The surface this binder covered was made of short strands and their adjoining loops, with exposed hydrophobic side chains, a glutamate, and backbone groups free to form hydrogen bonds. It belonged to the sporulation protein YqfC from Clostridium, and the binder was a 64-residue minibinder.

The target sequence was: MSDKFRKVKESVANKLDLPREMILDLPKVTVISNSEISIENHKGVIFFGENQIKIRTSIGVVNISGGNFEIIFVGGSTIALSGKFKSIVYDDNE

The starting binder was: SPPPDVPVPRVRLPGLTEEEIRRNFEKLVESLRRSGIKEFVIVPVSDDEEELEARRRILEEVLQ

In silico complex, binder last:
């Protein structure tokens, strides 16, 4: 997608108070304490282990470290997790 | 290349109806396959044995 179209989309989103991340195809990570994380507009689950979860997004991989991970909701581009989270790292490495 | 790691997502889905659980399993499977993951083991989790068995049946239907 050209840079010109991205800039126009961003301007419209701001003026209409639309969810900016949805229009710009950006991941939105919501964290409640250290126990719940949701990721909206992701591109898929790359890895799901006991201490690590990797989620592909338009800007790279979201790497979540911790333990006791469970999926509590999955939608079309949304995943919600519970567990004990230690870190969330945005990794450009594919 | 990294060592092969099979995703083993544990899935609780609290407070959902049977139809919602089926849809969540469908979306999870779709997400894994879209990411190019050919092998995965989805593990339903519940404190209620009857609920757990029902979820296993739903998951089995989704994976057909």
């Amino acid at each position: 997608m050209s840079d010109k179209f991205r800039k126009v989309k961003e301007s419209v989103a701001n003026k209409l108070d639309l969810p900016r991340e949805m229009i710009l195809d950006l991941p939105k990570v919501t964290v409640i304490s250290n126990s719940e994380i949701s990721i909206e507009n992701h591109k898929g689950v790359i890895f799901f282990g006991e201490n690590q979860i990797k989620i592909r997004t338009s800007i790279g991989v979201v790497n979540i470290s911790g333990g006791n991970f469970e999926i509590i909701f999955v939608g079309g581009s949304t995943i919600a997790l519970s567990g004990k989270f230690k870190s969330i790292v945005y990794d450009d490495n594919e | 290349s990294p060592p092969p790691d099979v995703p083993v997502p544990r899935v609780r889905l609290p407070g959902l109806t049977e139809e919602e659980i089926r849809r969540n399993f469908e979306k999870l499977v779709e997400s894994l396959r879209r990411s190019g993951i050919k092998e995965f083991v989805i593990v339903p989790v519940s404190d209620d044995e009857e609920e757990l068995e029902a979820r296993r049946r739903i998951l089995e239907e989704v994976l057909q």

Every structure and outcome here was computed, and none was tested at the bench.

At the start, the binder's first strand lay alongside the target. Binder R10 and R12 made backbone hydrogen bonds with target I71 and salt bridges with target E70, while binder L13 and P14 rested on target I72. The binder's first helix ran from around target V74 across to target V45. Each swap was made in the binder, on the best design so far.

We began with I21→L, in the first helix, and the call was that predicted binding fell sharply. Neither isoleucine nor leucine held a steady contact with the target. Elsewhere, binder L13 gained a backbone hydrogen bond with target I71 and binder K27 slipped off target V74, which hardly explained so large a drop. The starting design stayed.

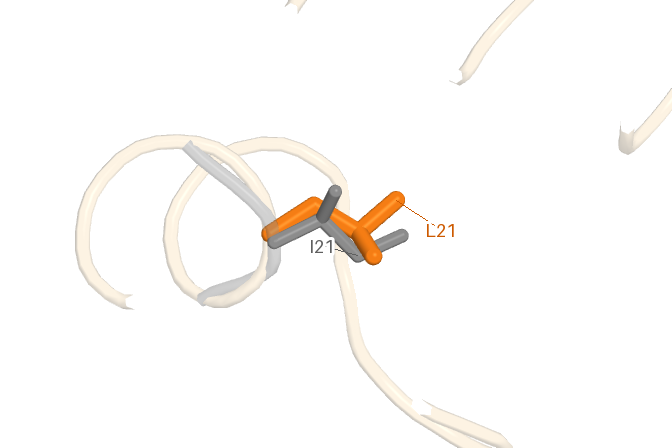
I21→L, with the old binder laid onto the new pose, the old side chain gray and the new one orange; target residues, blue in close-ups, were too distant to draw. Each close-up shows one of several predicted models, with close polar atoms joined by dashes; some don't hold up in repeat predictions, and the text doesn't count them.

The variant combining P9→L in the strand with K27→D in the helix looked like a better binder in the prediction. Binder L9 kept proline's contact with target F48 and also reached target I71. Binder D27 still lay against target V74 and G75, and traded packing on target G76 for a hydrogen bond to its backbone. Binder V8 lost its backbone bond to target F48. Neither swap could be credited alone, and both were carried forward.

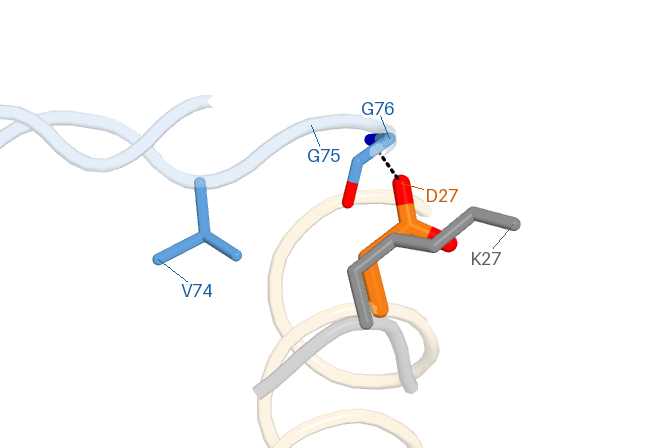
K27→D beside target V74, G75 and G76.

Once L32→Q was introduced in the helix, the modelled interaction stayed about as strong. Glutamine kept leucine's contact with target V45 and added a hydrogen bond to its backbone. Binder P7 and L9 picked up packing, but binder S35 lost its own bond to target V45 and binder L28 left target I71. Gains and losses perhaps cancelled, and leucine remained.

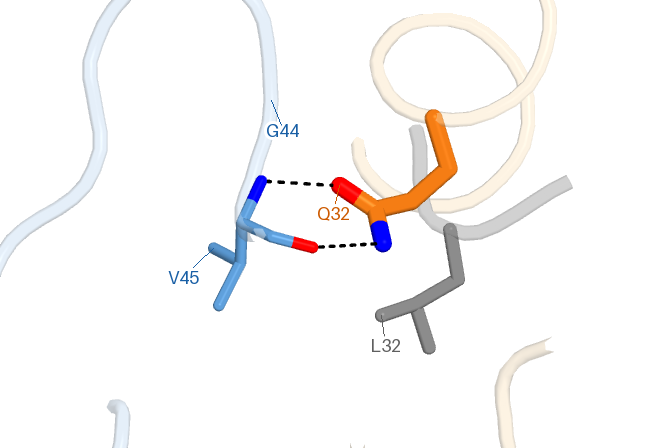
L32→Q with target G44 and V45.

The R10→V variant showed reduced predicted binding. Valine preserved the strand's backbone bond to target I71 and still touched target E70, but without a positive charge it could not form the salt bridge. That loss was the likeliest cause, although binder D27 also came away from target V74 and G75. Arginine was retained.

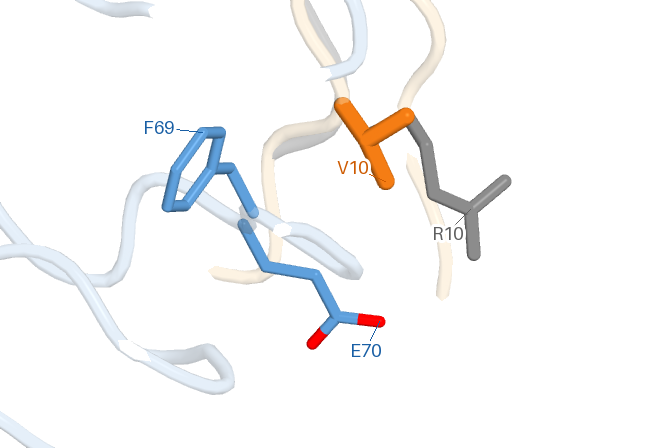
R10→V near target F69 and E70.

The variant carrying R10→S and N24→D behaved as a severely compromised binder in the calculation. Beforehand, binder R10 had paired with target E70, and binder N24, in the helix, had touched target F73 and V74 and bonded to the latter's backbone. Serine lacked the charge, and aspartate lacked asparagine's hydrogen bond donor. The complex could not be placed reliably, however, so the new contacts and each swap's share remained unknown. Both were dropped.

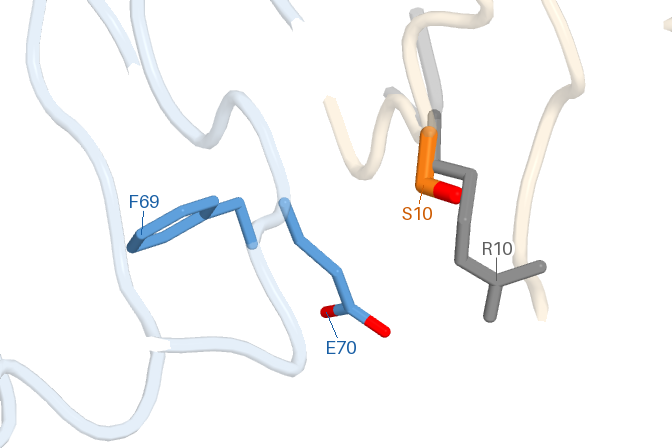
R10→S with target F69 and E70.

After D27→L, computed binding was better than that of the best design so far. Aspartate's hydrogen bond to the backbone of target G76 disappeared, and leucine lay across target V74, G75 and G76. A valine followed by glycines plausibly offered a shallow, uncharged patch that leucine could cover without the cost of pulling a charge out of water. This swap was carried forward.

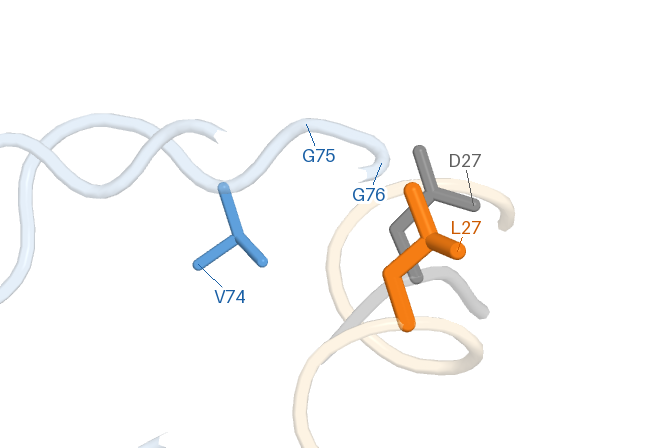
D27→L against target V74, G75 and G76.

For L9→I together with L16→R, the prediction was that binding went far down. Isoleucine touched target F48 and I71 as leucine had, and binder position 16, in a loop, had no lasting target contact before or after. Yet binder P14 lost target I72, and binder N24 lost its packing and hydrogen bond with target V74. Either swap might have shifted the binder, and neither was kept.

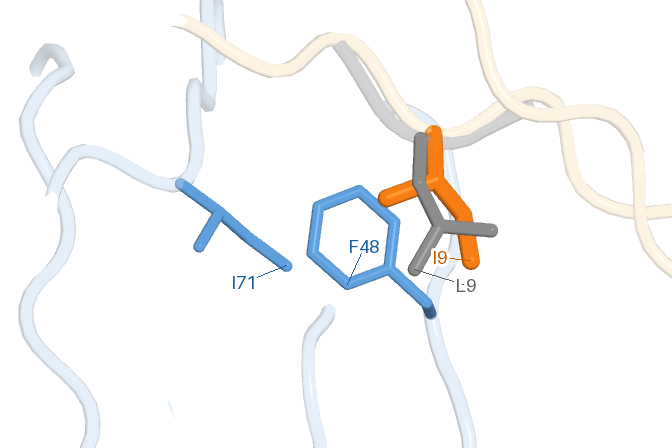
L9→I beside target F48 and I71.

The L9→A variant looked like a worse binder in the model. Alanine still met target F48 but no longer reached target I71. This suggested that the strand needed a side chain long enough to span these hydrophobic neighbours, and leucine stayed.

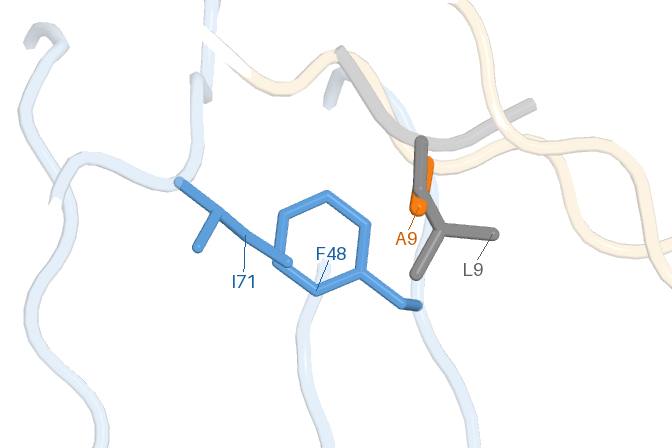
L9→A with target F48 and I71.

Once I37→R was introduced, in the loop after the helix, the predicted interaction weakened greatly. Isoleucine had rested against target I46, whereas arginine made a hydrogen bond to that residue's backbone. The polar bond apparently did not repay the lost hydrophobic packing, and the swap was discarded.

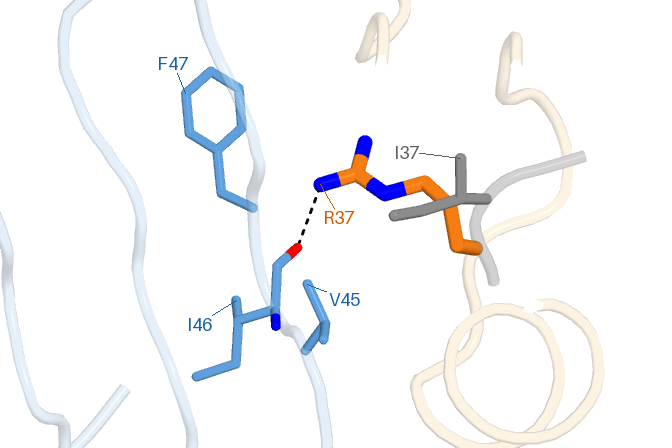
I37→R near target V45, I46 and F47.

The variant with L13→H and P14→K showed much reduced binding in the prediction. In this loop, binder L13 had covered target I72 and F73, and binder P14 had leaned on target I72. Histidine only grazed target I72, and lysine found no stable partner. Polar side chains seemed ill suited to this greasy patch, though the pair could not tell us which mattered more. Both were left behind.

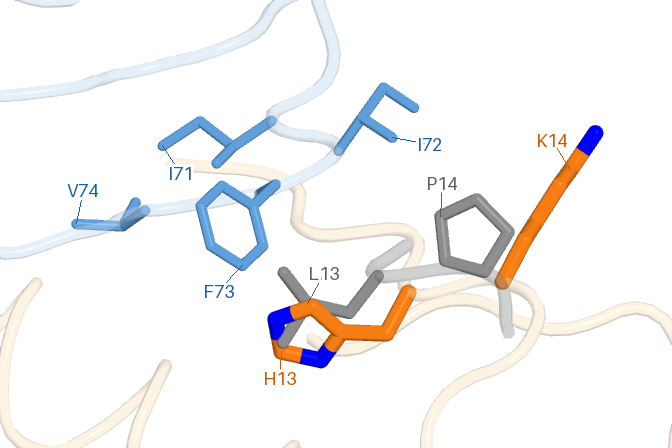
L13→H and P14→K with target I71, I72, F73 and V74.

Variant P14→K, on its own, behaved as a badly compromised binder in the model. Where proline had sat against target I72, lysine scarcely brushed it. This swap alone was therefore enough for a large loss, perhaps because proline's ring both supplied a nonpolar surface and stiffened the loop. Proline stayed.

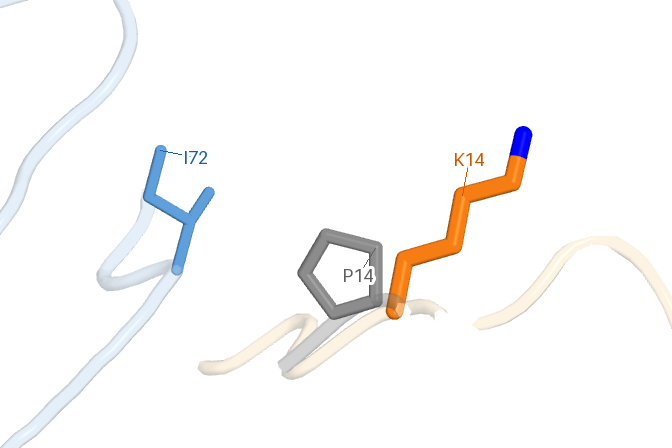
P14→K beside target I72.

After S35→G, near the end of the helix, predicted binding was better than that of the best design so far. Serine had bonded to the backbone of target V45 and touched target I46, while glycine only skimmed target G44, V45, I46 and R56. The gains came from its neighbours: binder S31 made a backbone-to-backbone bond with target V45, binder R34 met target K43, and binder I37 reached target F47. Removing the side chain may have let this region settle closer. Glycine was carried forward.

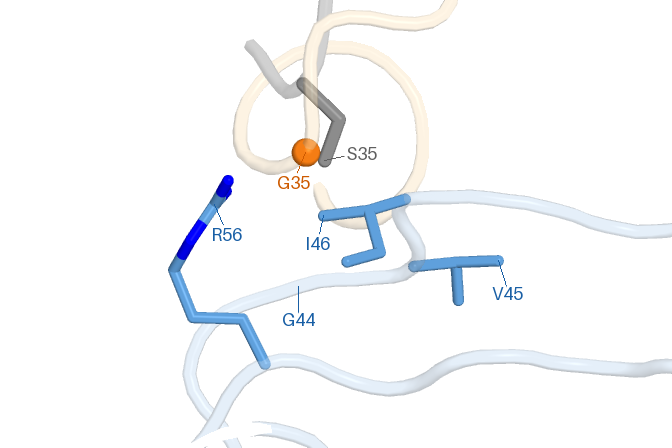
S35→G among target G44, V45, I46 and R56.

The call for V8→I was that computed binding stayed roughly flat. Both side chains made only glancing contact with target F48, so the extra carbon at this strand position seemed to have little to do. Valine remained.

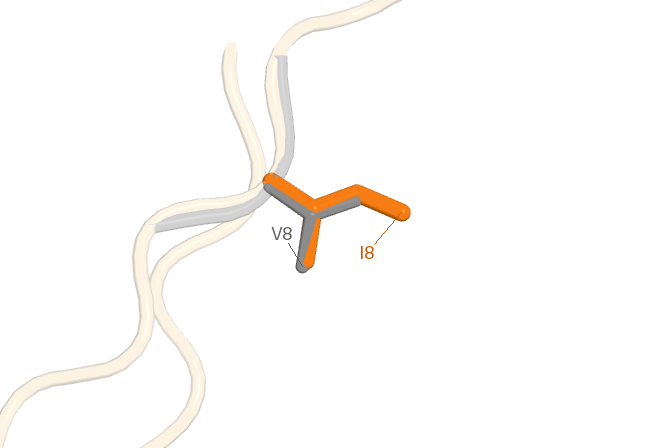
V8→I, with no target residue near enough to draw.

The L9→E variant looked like a far worse binder in the prediction. Glutamate retained contact with target F48 but lost target I71, and probably paid for bringing a charge onto a hydrophobic surface. Binder I37 also left target F47. New hydrogen bonds from binder R34 to the backbone of target K43 and G76 did not compensate, and the swap was dropped.

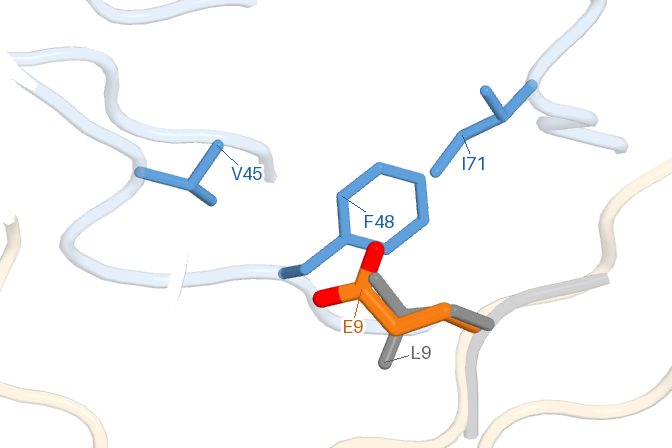
L9→E with target V45, F48 and I71.

Once L9→F and L13→D were introduced together, the modelled interaction weakened drastically. Binder L9 had covered target F48 and I71, and binder L13 had covered target I72 and F73. No trustworthy arrangement emerged for the variant, so added bulk in the strand and added charge in the loop were only possible explanations. Neither swap was kept.

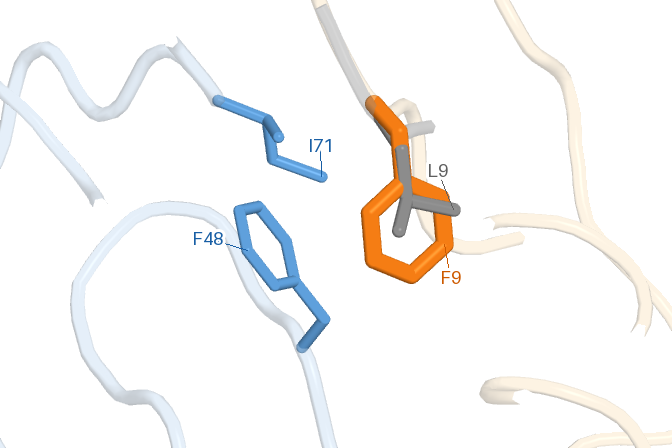
L9→F, from the paired variant, near target F48 and I71.

The variant with L9→F alone showed greatly reduced predicted binding. The ring kept leucine's contacts with target F48 and I71 and even reached target V45. But binder S31, R34 and I37 lost the very contacts they had gained when glycine arrived. The larger side chain may have propped that end of the interface open, and leucine stayed.

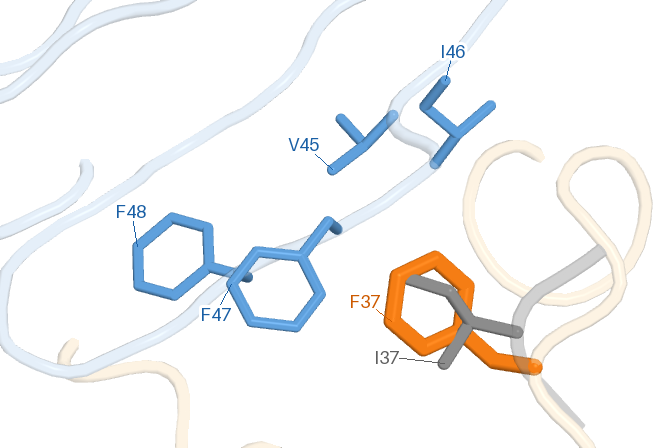
L9→F with target V45, F48 and I71.

Variant I37→F behaved as a compromised binder in the model.

Let me correct the order there: I37→F was tried just before the lone L9→F swap, both against the same best design so far. Phenylalanine touched target V45, I46 and F47 as isoleucine had, but binder S31 lost its backbone bond to target V45. Extra bulk probably disturbed the close fit, and isoleucine was retained.

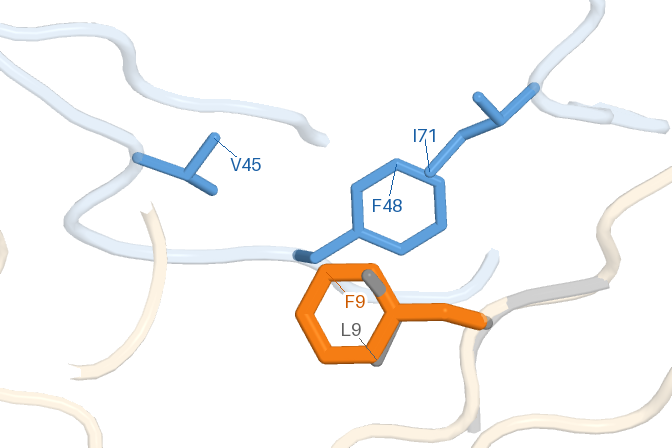
L9→F with target V45, F48 and I71.

After L13→V, computed binding was far worse than that of the best design so far. The shorter valine held target I72 but no longer reached target F73, and binder P14 lost target I72 as well. Being hydrophobic was apparently not enough without leucine's reach, so the swap was discarded.

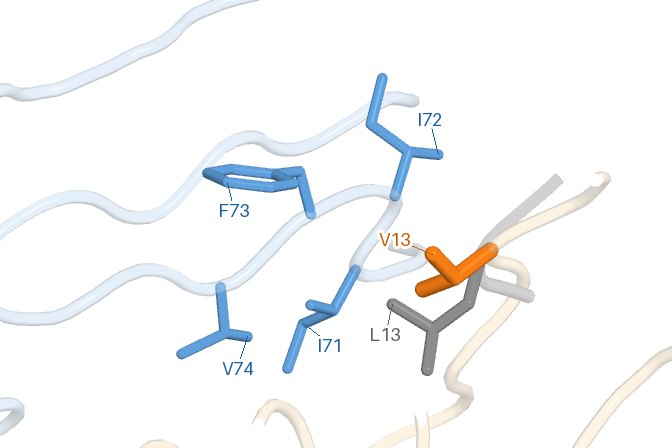
L13→V with target I71, I72, F73 and V74.

The best design overall carried P9→L, K27→L (by way of aspartate) and S35→G. It was predicted to bind far better than the start, with a confidently modelled interface.

Its sequence was: SPPPDVPVLRVRLPGLTEEEIRRNFELLVESLRRGGIKEFVIVPVSDDEEELEARRRILEEVLQ

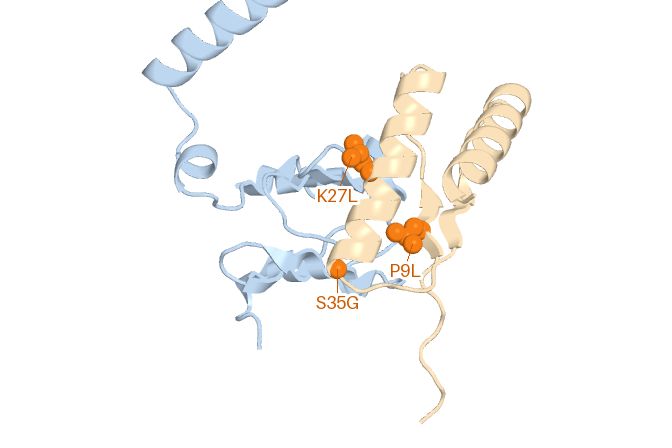
The final complex, with the target pale blue, the binder pale orange and side chains that differed from the start as orange spheres.

So what did this target want? The predictions favored a binder strand hydrogen-bonded to the backbone of target I71, with binder R10 and R12 facing target E70. Around that anchor they favored hydrophobic side chains of fitting size: binder L9 across target F48 and I71, binder L13 and P14 over target I72, binder L27 along target V74 to G76, and binder I37 against target V45 to F47. Glycine was preferred to serine at binder position 35, where the helix appeared to need room. The things to avoid were removing the charge at binder position 10, adding charge at 9, 14 or 37, shortening 9 or 13, and putting phenylalanine at 9 or 37. Even binder I21, with no steady target contact, was predicted to tolerate leucine poorly.